Interviewer: A tryptophan on a helix marks this site on our target, the general stress protein FMN-binding split barrel domain-containing protein. The binder is a nanobody, numbered sequentially along its chain.

Target: MAATDDTARVWDLAEKISVAMLATWDGRNPHARPMSAHIARDENAFYFLADKRHHKDEDIRKFPTVCLAFADASDHKYVSISGEASVSSDRAKIKELWSAWAKAWWDSPDDPNVCVLKVVPTEAEYWDTPGKVISSIKMAVAAATGSRPDIGENRKVAM

Starting nanobody: QVQLVESGGGVVQPGRSLRLSCAASGFVKGINFMGWYRQAPGKQRELVARINVISGATNYADSVKGRFTISRDNSKNTMYLQMNSLKPEDTAVYYCAADIVGPGDSYTRYWGQGTQVTVSS

Computed backbone of the complex, before any changes:
Amino acid sequence: MAATDDTARVWDLAEKISVAMLATWDGRNPHARPMSAHIARDENAFYFLADKRHHKDEDIRKFPTVCLAFADASDHKYVSISGEASVSSDRAKIKELWSAWAKAWWDSPDDPNVCVLKVVPTEAEYWDTPGKVISSIKMAVAAATGSRPDIGENRKVAM
Amino acid sequence: QVQLVESGGGVVQPGRSLRLSCAASGFVKGINFMGWYRQAPGKQRELVARINVISGATNYADSVKGRFTISRDNSKNTMYLQMNSLKPEDTAVYYCAADIVGPGDSYTRYWGQGTQVTVSS
Repeated sequence: MAATDDTARVWDLAEKISVAMLATWDGRNPHARPMSAHIARDENAFYFLADKRHHKDEDIRKFPTVCLAFADASDHKYVSISGEASVSSDRAKIKELWSAWAKAWWDSPDDPNVCVLKVVPTEAEYWDTPGKVISSIKMAVAAATGSRPDIGENRKVAM
Repeated sequence: QVQLVESGGGVVQPGRSLRLSCAASGFVKGINFMGWYRQAPGKQRELVARINVISGATNYADSVKGRFTISRDNSKNTMYLQMNSLKPEDTAVYYCAADIVGPGDSYTRYWGQGTQVTVSS
């Protein structure tokens, strides 16, 4: 699907915030943890290098629908992304994603504990507080027309 | 453990420029993000600019867009904030921050001591 203004905004916010709470289901309870995303707009995907010893791969294989939540409370920006996750040990992809950060945690991209989590987004919502001028304009229009003012932006986007 | 040391603060007239530096040491390879925050007297600390040290992606507060530029020298583990067209409203203590997101589901933020920037005529 070609990117729209809302779709582009979802990618922009996710890239700017960069850290997601990845929410997964274990068959009984939801669990969420912070993860640093590699954002691949051209592949319509989010990638994460992860360690198999933390065992989220089994949950994802059984229950691949996940949520990525990006939040910047200080700037009042939030994104919720639903997607389909998969886990692989594709050495070529691990090497492609390899960085100075990865070297801090693993000695080599060939480390058997390194894996790739891939999330393909299916839908998203975002909350993007309009600038001071935009918020004032919407409130004035609502007063003149009787419509409820929109104090912030909330958009659902098909991914 | 990460230690952050800011420098470059001072007193300047409106319209002038300053360049802040933040030197990082310790476990610097694990840093995902570095950023500048500021706190004016009686106000909450706010994000000014942040850089993803892996991707190079930057984020700026609306109040500083077009005037401030965040950058990083990977070889020196040093982050900079170039502050142009300074206004009295930019007066604050500026803090450097570094964020580490580990593959074991951890998140830690480290702060520097702060450096004062005062913009007055």

How do they meet?

Designer: The binder's three loops, CDR1 to CDR3, all reach that tryptophan, target Trp101. They also touch nearby Trp105 and the target stretches from Lys16 to Val19 and Arg33 to Ser36. All structures and outcomes here are computed predictions, plausible but unmeasured. Each binder mutant is compared with the reference, the best design so far.

Interviewer: Do tyrosine in place of Phe33 and tryptophan in place of Gly102 leave affinity intact?

Designer: No, predicted affinity drops sharply. Phe33 rests on target Ser18 and Val19, and Gly102 grazes target Trp101 and Trp105, but the mutant cannot be placed reliably. There may be no room for tryptophan, though either mutation could be responsible.

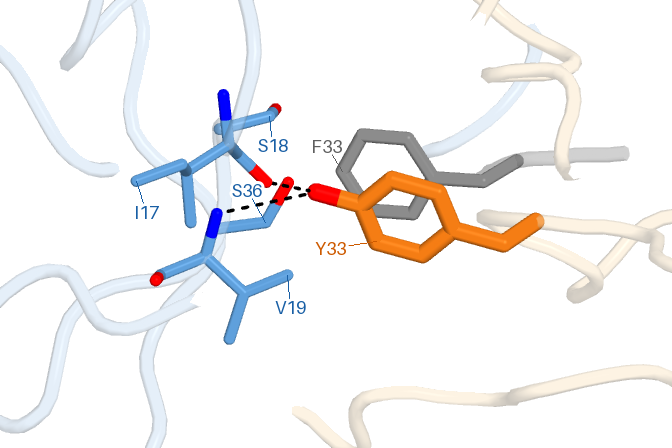
Tyrosine in place of Phe33 near target Ser18 and Val19, with the old side chain gray, the new one orange and target residues blue. The close-ups each come from a single predicted structure, whose polar contacts are dashed; a bond that most other predictions lack is treated as absent in the text.

Interviewer: Rate isoleucine in place of Lys29 with tryptophan in place of Thr58: helps, hurts, or neutral?

Designer: Neutral, as modelled. In CDR1, isoleucine keeps the contact with target Ala104 and adds Lys103. In CDR2, threonine only brushes target Lys16, and tryptophan finds no lasting partner. Neither is kept.

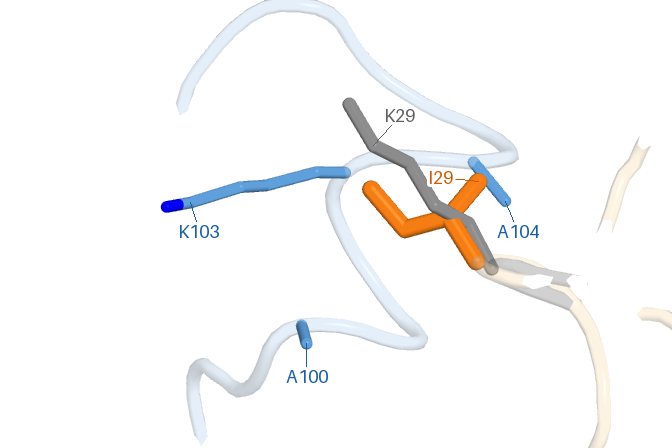
Isoleucine in place of Lys29, beside target Ala100, Lys103 and Ala104.

Interviewer: With phenylalanine in place of Asn32, how well does it bind?

Designer: About as well as before, by prediction. This CDR1 position trades hydrogen bonds to target Ser36 and Trp101 for packing against both, plus Ser18 and Val19. The effects may cancel, and Asn32 stays.

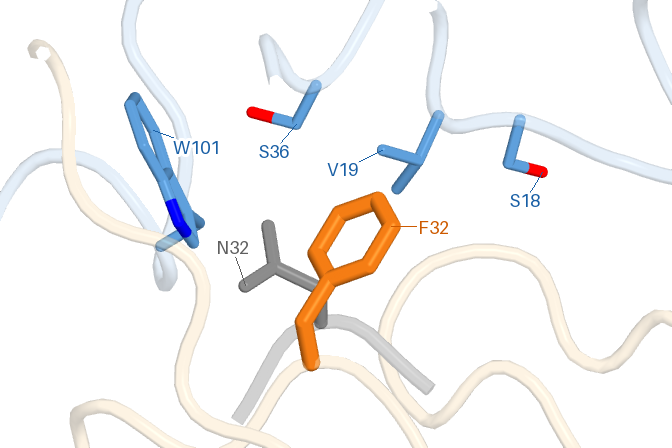
Phenylalanine in place of Asn32, among target Ser18, Val19, Ser36 and Trp101.

Interviewer: Does aspartate in place of Ser106 enhance affinity over the reference?

Designer: No, computed affinity is comparable. This CDR3 serine skims target Pro34, while aspartate makes no stable contact. Binder Tyr107 also loses target Val19, apparently at little cost. The reference stands.

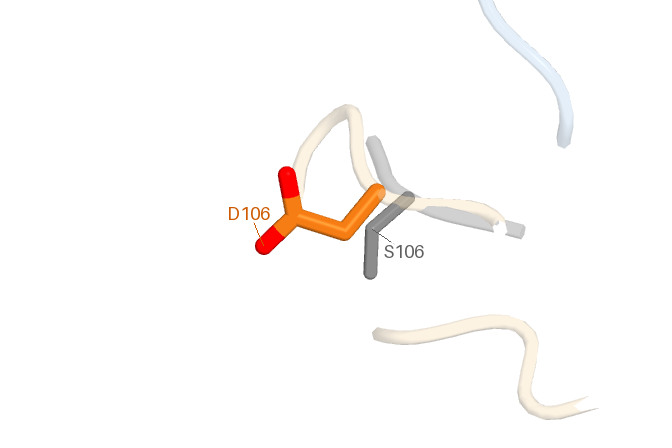
Aspartate in place of Ser106, with no target residue near enough to draw.

Interviewer: Is binding worse or better with leucine in place of Lys29 and glycine in place of Asp105?

Designer: Better, the model predicts, and this becomes the reference. Leucine lies against target Ala104, as lysine does. In CDR3, glycine gives up a salt bridge to target Lys56 and most contact with target Arg33. The contacts don't explain the gain, and neither mutation can be credited alone.

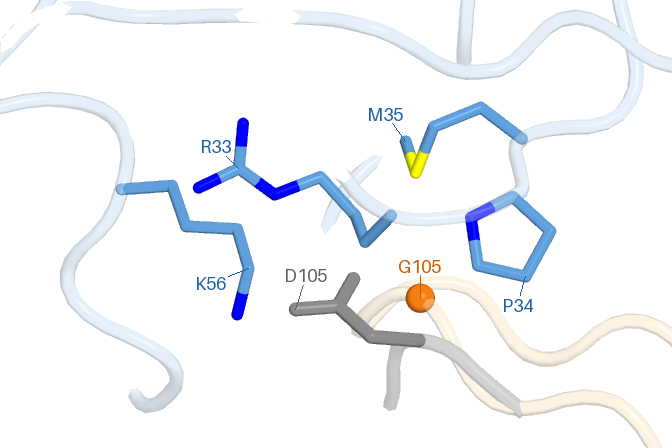
Glycine in place of Asp105, near target Arg33, Pro34, Met35 and Lys56.

Interviewer: Does leucine in place of Pro103 leave affinity intact?

Designer: No, predicted affinity drops. This CDR3 proline nestles against target Ala50, Trp101, Trp105 and Trp106. Leucine keeps the tryptophans and gains a backbone hydrogen bond to target His54, but loses Ala50. Binder Asn32 and Val101 lose their hydrogen bonds to target Trp101, and Val101 leaves target Ser36. Proline's rigid ring may hold the loop in register.

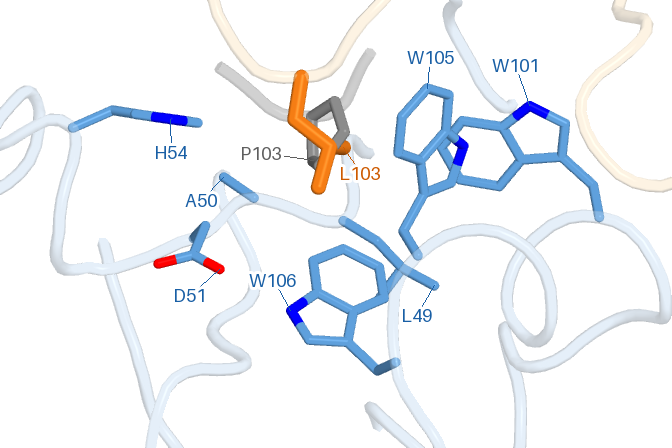
Leucine in place of Pro103, among target Ala50, His54, Trp101, Trp105 and Trp106.

Interviewer: How do you rate valine in place of Phe27 with glutamine in place of Asn52?

Designer: Neutral in the model, so neither is kept. In CDR1, the smaller valine loses phenylalanine's contacts with target Ala104 and Trp105. In CDR2, the longer amide moves its hydrogen bond from target Ser18 to the backbone of target Glu15.

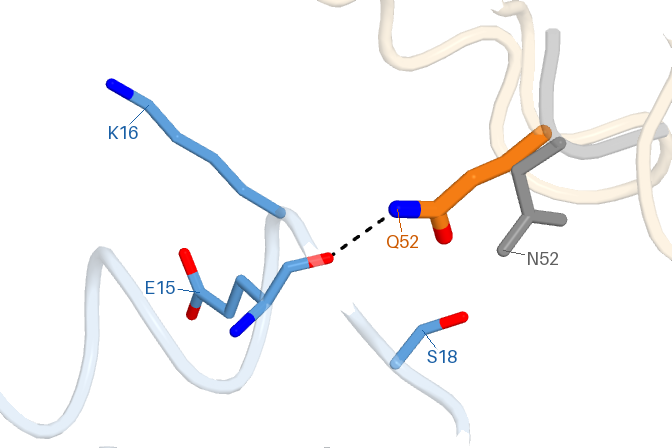
Glutamine in place of Asn52, near target Glu15, Lys16 and Ser18.

Interviewer: With valine in place of both Phe27 and Pro103, how well does it bind?

Designer: Less well than before, by prediction. Position 27 again loses its contacts, and Val103 touches the three target tryptophans but misses Ala50. Since the previous mutant tolerates Val27, losing proline is the likelier cause.

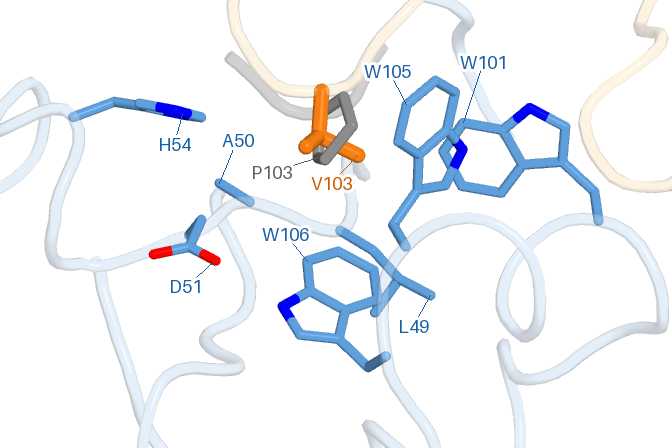
Valine in place of Pro103, among target Ala50, Trp101, Trp105 and Trp106.

Interviewer: Does the mutant with glycine in place of Tyr107 show enhanced affinity?

Designer: No, expected affinity is diminished. The CDR3 tyrosine leans on target Pro34, which glycine hardly reaches. Aromatic rings pair well with proline, so the cost may be lost packing, or a floppier loop.

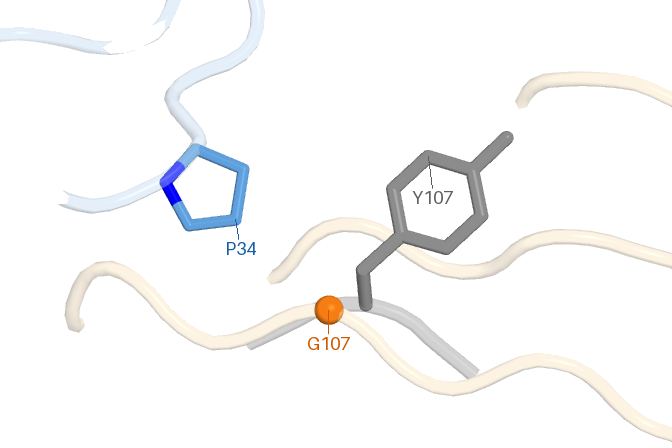
Glycine in place of Tyr107, beside target Pro34.

Interviewer: Is binding worse or better with lysine in place of Val101?

Designer: Far worse, as computed. This CDR3 valine sits against target Val19, Pro34, Met35 and Ser36, its backbone hydrogen-bonded to target Trp101. The mutant has no dependable bound arrangement. A long, charged side chain probably cannot settle into that largely nonpolar spot.

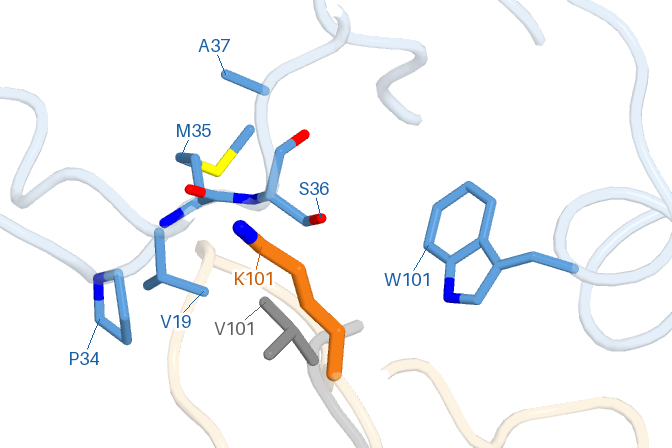
Lysine in place of Val101, overlaid on the reference pose, near target Val19, Pro34, Met35, Ser36 and Trp101.

Interviewer: Do serine in place of Gly30 and asparagine in place of Ser106 leave affinity intact?

Designer: No, modelled affinity falls. In CDR1, serine presses on target Trp105, which glycine only grazes, while position 106 still skims target Pro34. These contacts offer no clear reason for the loss.

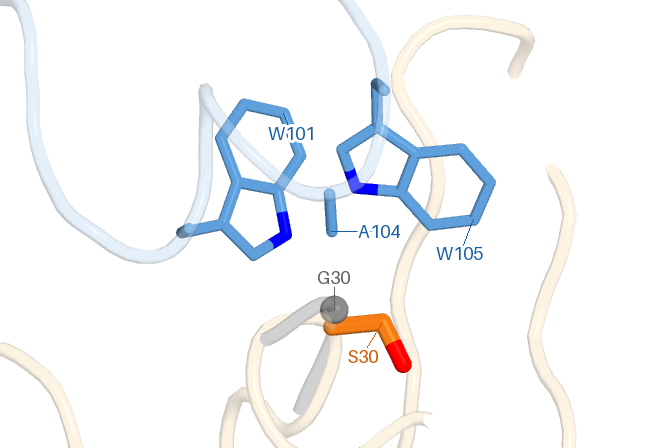
Serine in place of Gly30, near target Trp101, Ala104 and Trp105.

Interviewer: Rate isoleucine in place of Ala57: helps, hurts, or neutral?

Designer: It helps predicted binding and joins the reference. Alanine at this CDR2 position has no steady partner, whereas isoleucine reaches target Glu15, presumably along its nonpolar carbons. Binder Arg50 also gains a hydrogen bond to the backbone of target Lys16.

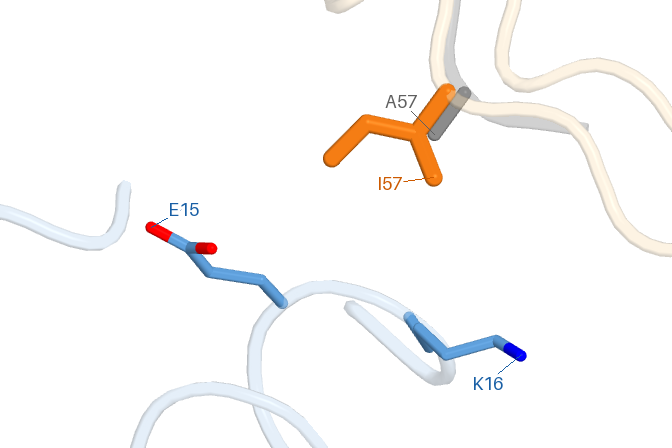
Isoleucine in place of Ala57, beside target Glu15 and Lys16.

Interviewer: With arginine in place of Phe33 and glutamate in place of Ile54, how well does it bind?

Designer: Better than before, by prediction, and both carry forward. In CDR1, arginine keeps the packing against target Val19 and adds a hydrogen bond to the backbone of Ile17. In CDR2, glutamate replaces packing on target Trp101 with hydrogen bonds to its backbone and to Ser99. Binder Arg50 gains a salt bridge with target Asp72, and target Val19 now meets binder Val101 instead of Tyr107. The added polar bonds may explain the gain, though each mutation's share is unknown.

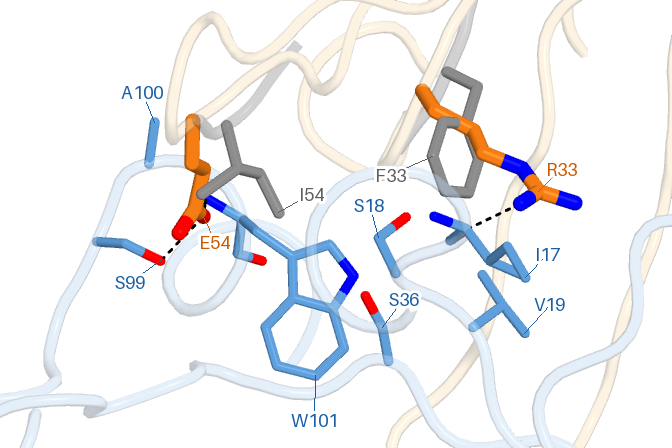
Arginine in place of Phe33 and glutamate in place of Ile54, near target Ile17, Val19, Ser99 and Trp101.

Interviewer: Does threonine in place of Phe27 enhance affinity over this reference?

Designer: No, predicted affinity is comparable, so Phe27 stays. Threonine loses target Ala104 and Trp105. Binder Leu29 also leaves Ala104, and binder Glu54 loses target Ser99, while binder Val101 gains target Pro34. The ring at 27 appears dispensable.

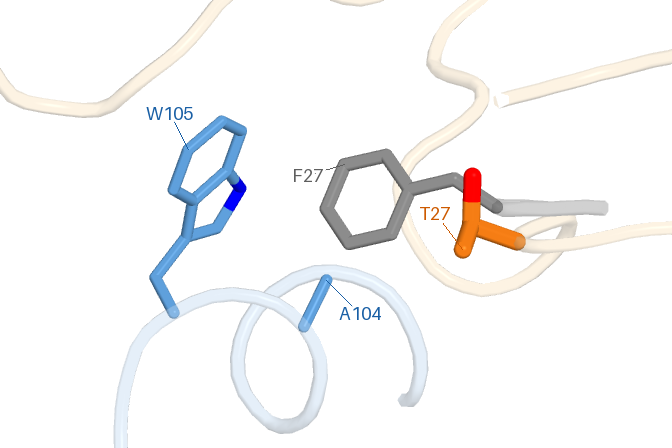
Threonine in place of Phe27, near target Ala104 and Trp105.

Interviewer: Is binding worse or better with alanine in place of Gly30 and asparagine in place of Glu54?

Designer: Neither; modelled binding is unchanged, as is the reference. Alanine firms up the contact with target Trp105, while asparagine loses both of glutamate's hydrogen bonds and merely brushes target His38 and Ser99. Either those bonds matter little or alanine compensates.

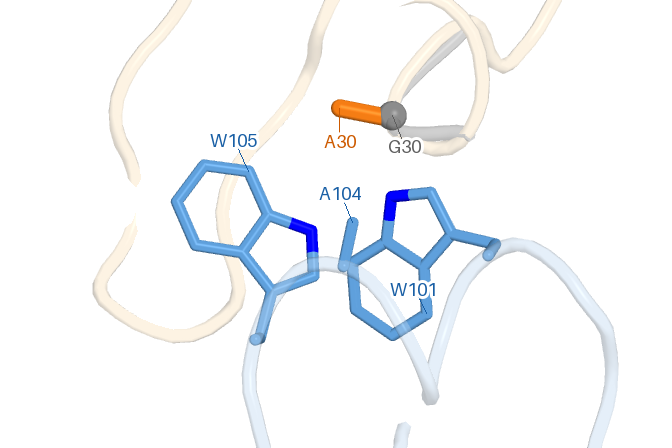
Alanine in place of Gly30, near target Trp101, Ala104 and Trp105.

Interviewer: Which design ranks best overall?

Designer: The one carrying Leu29, Arg33, Glu54, Ile57 and Gly105. It is predicted to bind far better than the start, with a confidently modelled interface.

Its sequence: QVQLVESGGGVVQPGRSLRLSCAASGFVLGINRMGWYRQAPGKQRELVARINVESGITNYADSVKGRFTISRDNSKNTMYLQMNSLKPEDTAVYYCAADIVGPGGSYTRYWGQGTQVTVSS

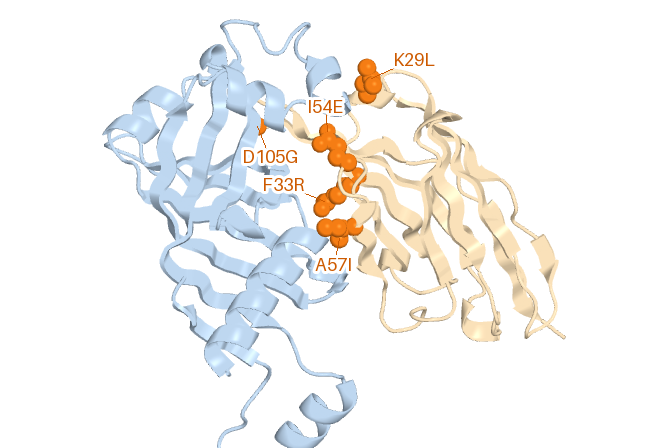
The final complex, target pale blue and binder pale orange, with side chains that differ from the start as orange spheres.

Interviewer: What does this target want from a binder?

Designer: The predictions favor a CDR3 with compact, nonpolar Val101 against the target's strands, Pro103 among its tryptophans, and aromatic Tyr107 on its Pro34. Around that core, they favor Ile57 against target Glu15 and two pairs of binder residues: Leu29 with Gly105, and Arg33 with Glu54, the latter pair hydrogen-bonding to the target's backbone. Binder positions 27 and 32 look tolerant.

They argue against lysine at binder position 101, leucine or valine at 103, and glycine at 107. They also disfavor combining Tyr33 with Trp102, or Ser30 with Asn106, in the binder.